# A minibinder for a DUF4404 domain-containing protein

The starting design is a 68-residue minibinder with three helices, two of which lie against the helices of its target, a DUF4404 domain-containing protein from Pseudomonadota. All structures and binding outcomes here are predictions and may be mistaken.

Target sequence: MQPLNEQLAALHAELARTRSVDPQTRELLIALLTDITRLLGQSASAIEQQSRTARLNELAVQFEAEHPALGRALRQVVDTLSKAGI

Starting design: SNEEKLSEEKRKLRIKIAIELFKLFAPYLTVDEVKEMYDEIVSAFKDSKELKKELTEILEEKMKEASN

Folding the sequences together gives this model.
């Protein structure tokens, strides 16, 4: 719980440092939130979980190319959710 | 049983995480994008009245911030 809370706080801080979000970055945020929501809200099959995790990692890499600290913070959250079996 | 309680605790945690992520991302999205994500998340957790209530409050705050 504490590590996830710290990771969410770090994500918040990195988002707050983001002055403006262009349309492409907003599309990436939407795709990330969509995929995380679907992962959290369904008892996904192993194949579906693998597919969503791979897409989340790809989106995080795209994010990291333009927002290195934000992308790393997002990847930490995604990794924690995947390992916790949430 | 312990397995049932652990499963319910994980479900409650998923709900809390979904709410927090929506709250964190909403300021960087347009009102229309927030409405779309609201529908997506509510649909994914349609058996949680608590989640819908919390997300509705966030959406209403977002709409209030827009020059409405």
């Amino acid at each position: 719980m504490q590590p996830l809370n710290e990771q969410l706080a770090a994500l918040h801080a990195e988002l707050a440092r983001t002055r403006s979000v262009d349309p492409q970055t907003r599309e990436l945020l939407i795709a990330l939130l969509t995929d995380i929501t679907r992962l959290l809200g369904q008892s996904a099959s192993a194949i579906e979980q693998q597919s969503r995790t791979a897409r989340l990692n790809e989106l995080a890499v795209q994010f990291e190319a333009e927002h290195p600290a934000l992308g790393r913070a997002l990847r930490q959250v995604v990794d924690t959710l995947s390992k916790a079996g949430i | 049983s312990n397995e049932e309680k652990l499963s319910e605790e994980k479900r409650k945690l998923r709900i809390k995480i979904a709410i927090e992520l929506f709250k964190l991302f909403a300021p960087y999205l347009t009102v229309d994008e927030v409405k779309e994500m609201y529908d997506e998340i509510v649909s994914a957790f349609k058996d949680s009245k608590e989640l819908k209530k919390e997300l509705t409050e966030i959406l209403e705050e977002k709409m209030k911030e827009a020059s409405n």

The binder's first helix presents Leu13, Arg14, Ile17, Leu21, Leu24, Phe25 and Tyr28 to a largely hydrophobic stretch of the target. Its second helix runs along the target's Arg26 to Arg38, using Glu33, Met37, Glu40 and Ile41. The binder's Leu29 and Phe45 reach the target from the loops at either end of that second helix.

Each design is made from the working design, the highest ranked so far, and compared with it.

## The first helix and the loop at position 45

What does R14I do in the binder's first helix? The design ranks far lower. The binder's Arg14 lies against the target's Leu40 and Ile86, whereas the isoleucine version cannot be placed on the target with confidence. Arginine has a long, flexible stem that can cover hydrophobic groups while its charged tip stays in water. Short, branched isoleucine may lack the reach.

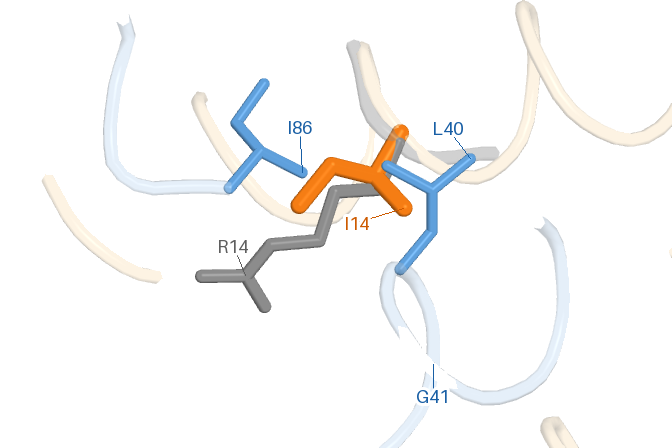
R14I near the target's Leu40, Gly41 and Ile86, with the old side chain in gray, the new one in orange and target residues in blue. Only one of the repeated predictions is pictured each time, with dashes for its possible hydrogen bonds; the text follows the consensus of the predictions, so the two can differ.

How does a design with L21Q, L24N and F45E fare? Predicted binding is much weaker, and no reliable bound arrangement emerges. In the working design, Leu21 touches the target's Ile36, Leu24 its His12, and Phe45 its Leu40 and Gly41. Polar or charged groups are costly to bury, which probably matters here, though the loss cannot be assigned to any one mutation.

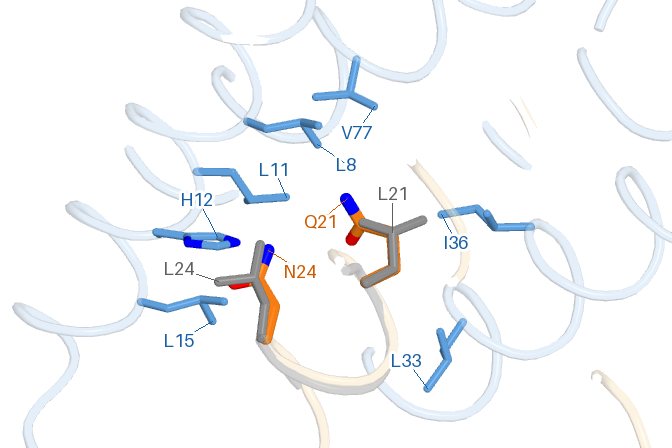
L21Q and L24N among the target's Leu8, Leu11, His12 and Ile36.

What happens when R14Y, I17M and L29M come together? This design ranks lower. The binder's Tyr14 keeps the arginine's partners and adds the target's Leu81, while Met17 extends the isoleucine's contacts to the target's Leu8 and Val77. The binder's Met29 keeps the target's Ile30 but loses Arg26. Nearby, the binder's Leu13 shifts from the target's Ile86 to Leu4, and its Lys10 hydrogen-bonds to the backbone of the target's Ala84. Broader contact does not ensure a better fit, and which mutation is responsible remains open.

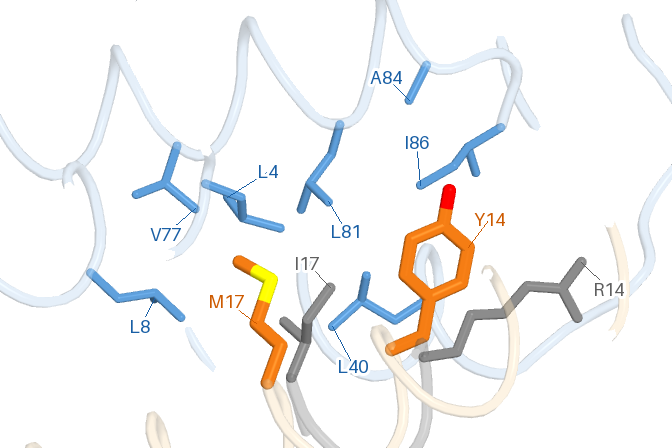
I17M and R14Y with the target's Leu4, Leu8, Leu40, Val77, Leu81 and Ile86.

Does L24I change the ranking? It stays about the same. Like the leucine, the binder's Ile24 rests on the target's His12, and it also reaches the target's Leu8. The two side chains match in size and are both hydrophobic, so the site seems indifferent to where the branch falls. The mutation is not carried forward.

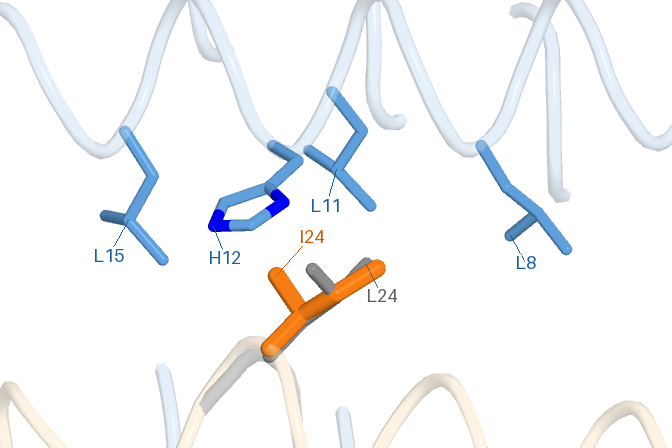
L24I beside the target's Leu8, Leu11, His12 and Leu15.

What comes of F45H, in the loop after the binder's second helix? Predicted binding weakens sharply, leaving the binder's position uncertain. Its Phe45 covers the target's Leu40 and Gly41, where glycine's lack of a side chain lets a flat ring approach the backbone. Histidine is also flat but is smaller and more polar. Together with the earlier design containing F45E, this suggests that the patch needs a hydrophobic cover.

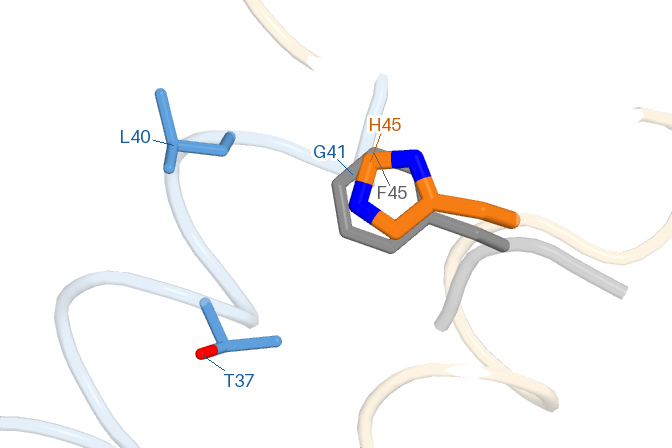
F45H next to the target's Thr37, Leu40 and Gly41.

How does R14F compare with the working design? It ranks lower. The binder's Phe14 still meets the target's Leu40, but both it and the neighbouring Leu13 lose the target's Ile86. Every design with a replacement for Arg14 has fallen behind, even the tyrosine one that keeps Ile86, so arginine's flexibility or charge may matter beyond simple contact. The starting design is still the working design.

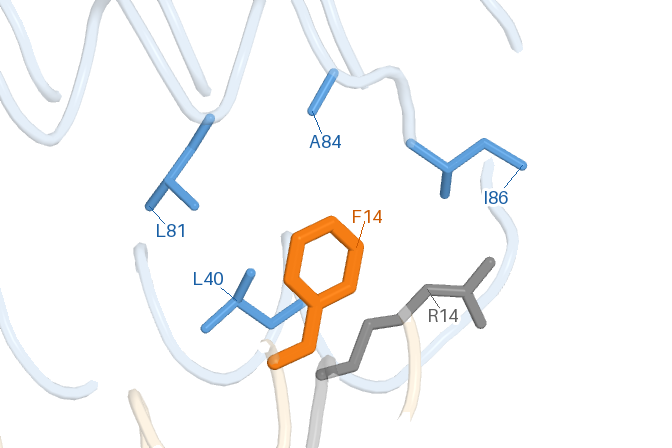
R14F with the target's Leu40, Leu81, Ala84 and Ile86.

## The second helix and the face beside it

What is the effect of M37Q in the binder's second helix? Predicted binding is stronger. Methionine lies against the target's Leu33 and Thr34; glutamine keeps the Leu33 contact and forms a hydrogen bond to Thr34. The binder's Leu24 also picks up the target's Leu11. A side chain with a nonpolar stem and an amide tip plausibly suits this border between a leucine and a hydroxyl-bearing threonine. This becomes the working design, and M37Q is carried forward.

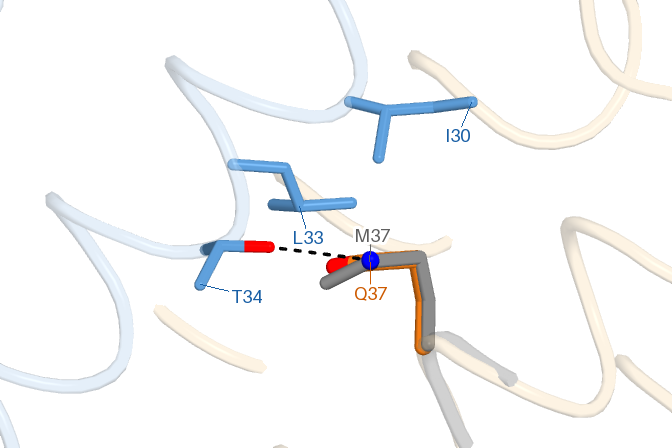
M37Q facing the target's Ile30, Leu33 and Thr34.

Where does A44R, near the end of the same helix, leave the design? It ranks lower than the working design. The binder's small Ala44 only grazes the target's Thr37 and Gly41. Arginine reaches the target's Arg38, bringing positive charges close together, and the binder's Ile17 loses the target's Leu81. Repulsion is a likely cause, perhaps with a shift in the fit to accommodate the extra bulk.

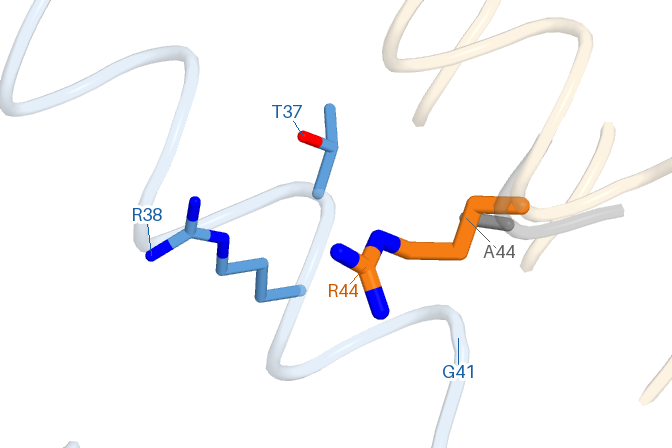
A44R near the target's Thr37, Arg38 and Gly41.

What do Y28N, E33R and E40H do in combination? The ranking drops a long way. The binder's Tyr28 nestles against the target's Leu15 and Val21 and hydrogen-bonds to the Leu15 backbone, while the shorter asparagine only skims that area. The binder's Arg33 forms a salt bridge with the target's Glu27, replacing the glutamate's bridge to Arg26. The binder's His40 touches the target's Thr37, giving up Thr34 and the salt bridge to Arg38. Losing the tyrosine's snug fit could be costly, but the mutations' effects are not separated.

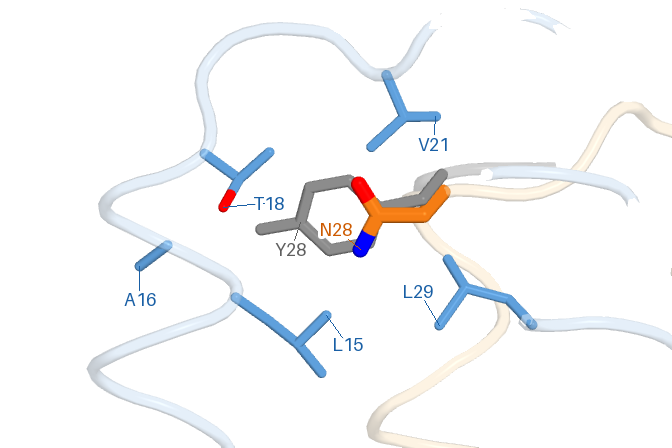
Y28N with the target's Leu15, Ala16, Thr18, Val21 and Leu29.

How does L24I behave now that the binder carries Gln37? Predicted binding is essentially unchanged. The binder's Ile24 keeps the target's His12 and trades Leu11 for Leu8, which the binder's Leu21 now touches too. This looks like an even exchange of hydrophobic contacts, and the working design keeps its leucine.

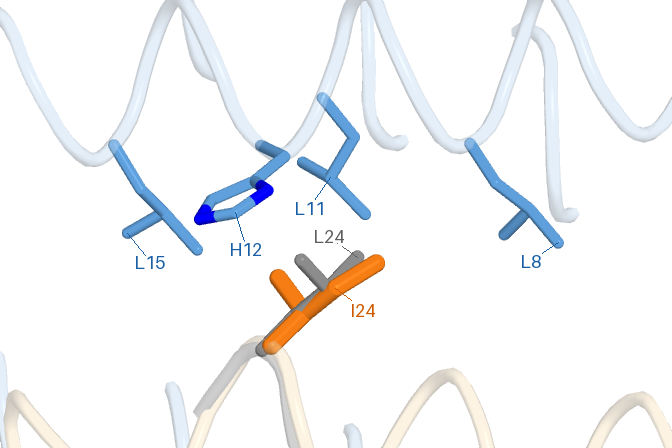
L24I shown against the target's Leu8, Leu11, His12 and Leu15.

What follows from combining L21I, L29I and Q37E? The design ranks much lower. The binder's Ile21 still meets the target's Ile36, and its Ile29 keeps the target's Ile30 while adding Arg26. Its Glu37 retains the glutamine's contact with the target's Leu33 and the hydrogen bond to Thr34. The binder's Phe25 and Thr30 even gain the target's Leu32 and Arg26, respectively. The contacts do not explain the drop. Partly burying a charge at position 37 is one possibility, and strain from the isoleucines is another.

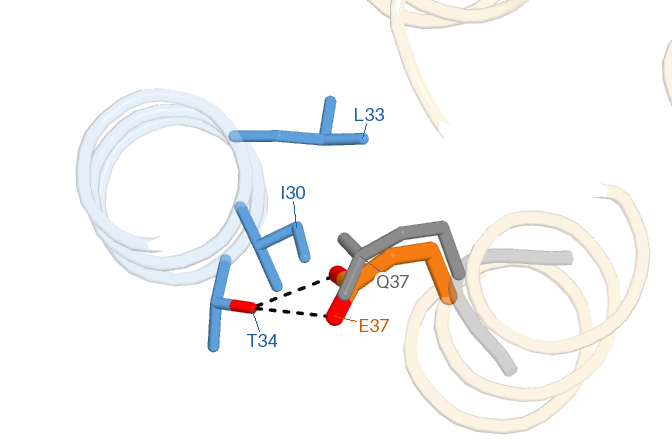
Q37E beside the target's Ile30, Leu33 and Thr34.

How does the binder's second helix respond to I41R? The design ranks about level with the working design. The binder's Arg41 lies on the target's Thr37, as isoleucine does, and adds a hydrogen bond to it. Elsewhere, the binder's Phe25 gains the target's Leu11, and the backbone of its Tyr28 hydrogen-bonds to the target's Arg26. However, the binder's Leu21, Tyr28 and Gln37 lose the target's Ile36, Val21 and Leu33, respectively. Gains and losses may cancel, and the mutation is not kept.

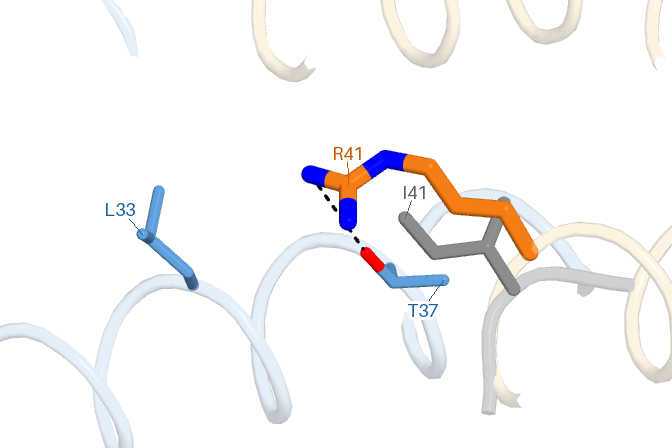
I41R with the target's Leu33 and Thr37.

## The middle and edges of the interface

What does F25L do in the binder's first helix? Predicted binding is weaker. The binder's Phe25 sits among the target's Leu15, Leu29, Leu33 and Leu74, whereas leucine reaches only Leu15 and Leu33. Both side chains are hydrophobic, so size and shape are the likely difference: the ring fills a pocket that leucine leaves partly empty.

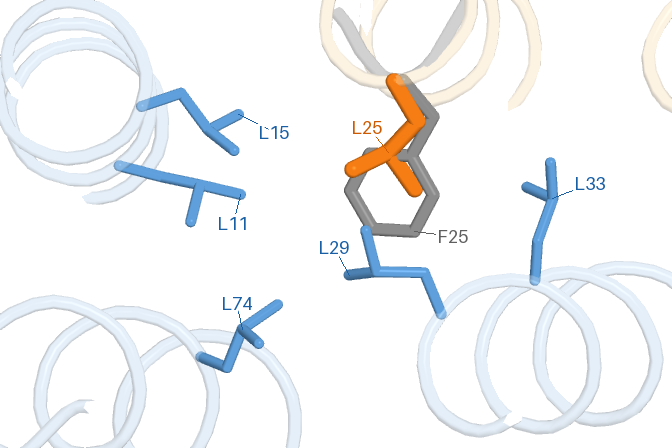
F25L among the target's Leu11, Leu15, Leu29, Leu33 and Leu74.

How do K10D, L29E and I41L fare together? Predicted binding is far weaker, with no dependable placement on the target. In the working design, Lys10 just brushes the target's Ala84 and Gly85, Leu29 leans on its Ile30, and Ile41 rests on its Thr37. Glutamate would be a poor partner for the target's Ile30, and aspartate might be repelled by the target's nearby C-terminus. Neither idea is tested alone, and I41L may also contribute.

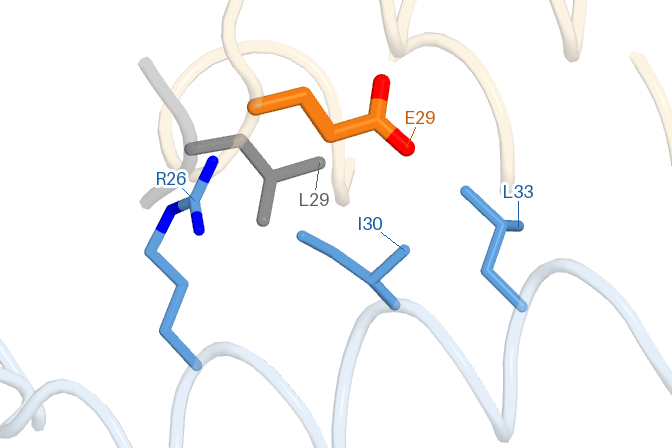
L29E near the target's Arg26, Ile30 and Leu33.

What difference does E40I make in the binder's second helix? The ranking hardly moves. The binder's Glu40 touches the target's Thr34 and forms a salt bridge with its Arg38, while isoleucine makes only glancing contact in that area. The bridge therefore seems to add little, perhaps because water competes well for both charges. The working design keeps Glu40.

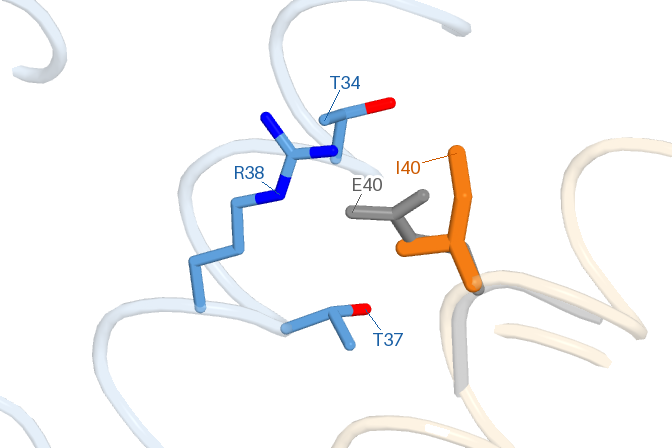
E40I facing the target's Thr34, Thr37 and Arg38.

What is the result of L13K, L24I and S67A together? The design ranks higher. The binder's Lys13 gives up the leucine's contact with the target's Ile86 and finds no lasting partner. Its Ile24 keeps the target's His12 but loses Leu11, and its Leu21 moves from the target's Ile36 to Leu8. Position 67, in the binder's third helix, stays clear of the target before and after.

These contacts offer no clear reason for the gain. L24I alone makes little difference, which points to the other mutations or to the combination. Lysine may suit an exposed position and alanine may steady a helix, but neither is isolated. All three mutations are carried forward.

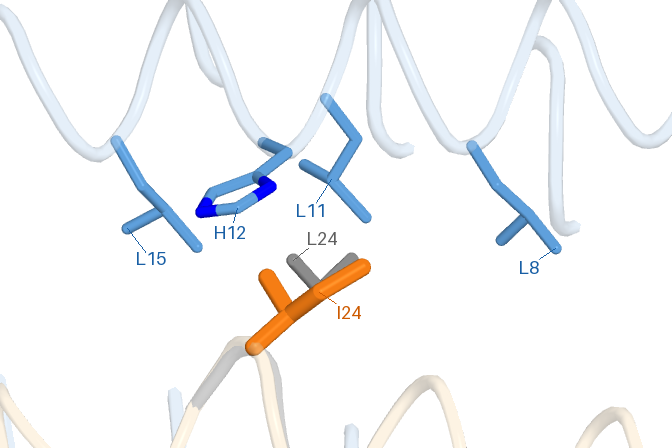
L24I with the target's Leu8, Leu11, His12 and Leu15 around it.

## The final design and what the target favors

The best design overall carries L13K, L24I, M37Q and S67A. It ranks far higher than the starting design, and its interface is predicted with confidence. In this model, the binder's Arg14 also hydrogen-bonds to the target's Gln42 and to the backbone of its Leu40.

Final design: SNEEKLSEEKRKKRIKIAIELFKIFAPYLTVDEVKEQYDEIVSAFKDSKELKKELTEILEEKMKEAAN

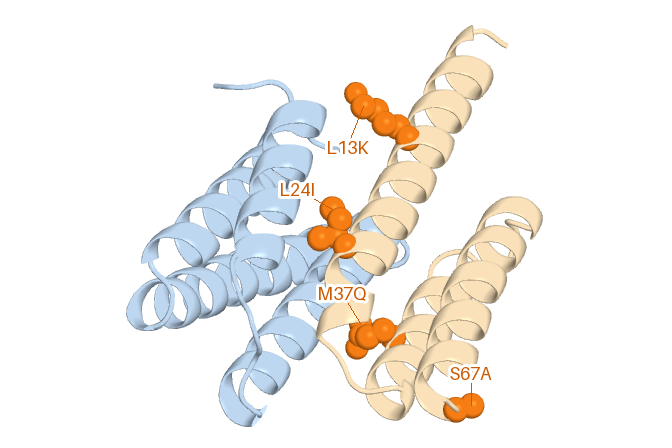
The whole final complex, with the target in pale blue, the binder in pale orange and the side chains that differ from the start as orange spheres.

The predictions favor a binder with a large hydrophobic ring at position 25 for the target's leucine-lined pocket, and another at 45 over the target's Leu40 and Gly41. They favor arginine at binder position 14, with its nonpolar stem and hydrogen-bonding tip, and glutamine at 37, where the target's Leu33 meets Thr34.

The binder's hydrophobic Ile17, Leu21 and Leu29, along with Tyr28 and Glu33, look worth keeping, although they are changed only in combinations. Position 24 accepts leucine or isoleucine, 40 glutamate or isoleucine, and 41 isoleucine or arginine.

The predictions argue against a smaller side chain at binder position 25, a polar one at 45, a purely hydrophobic one at 14, and a bulky positive one at 44 beside the target's Arg38.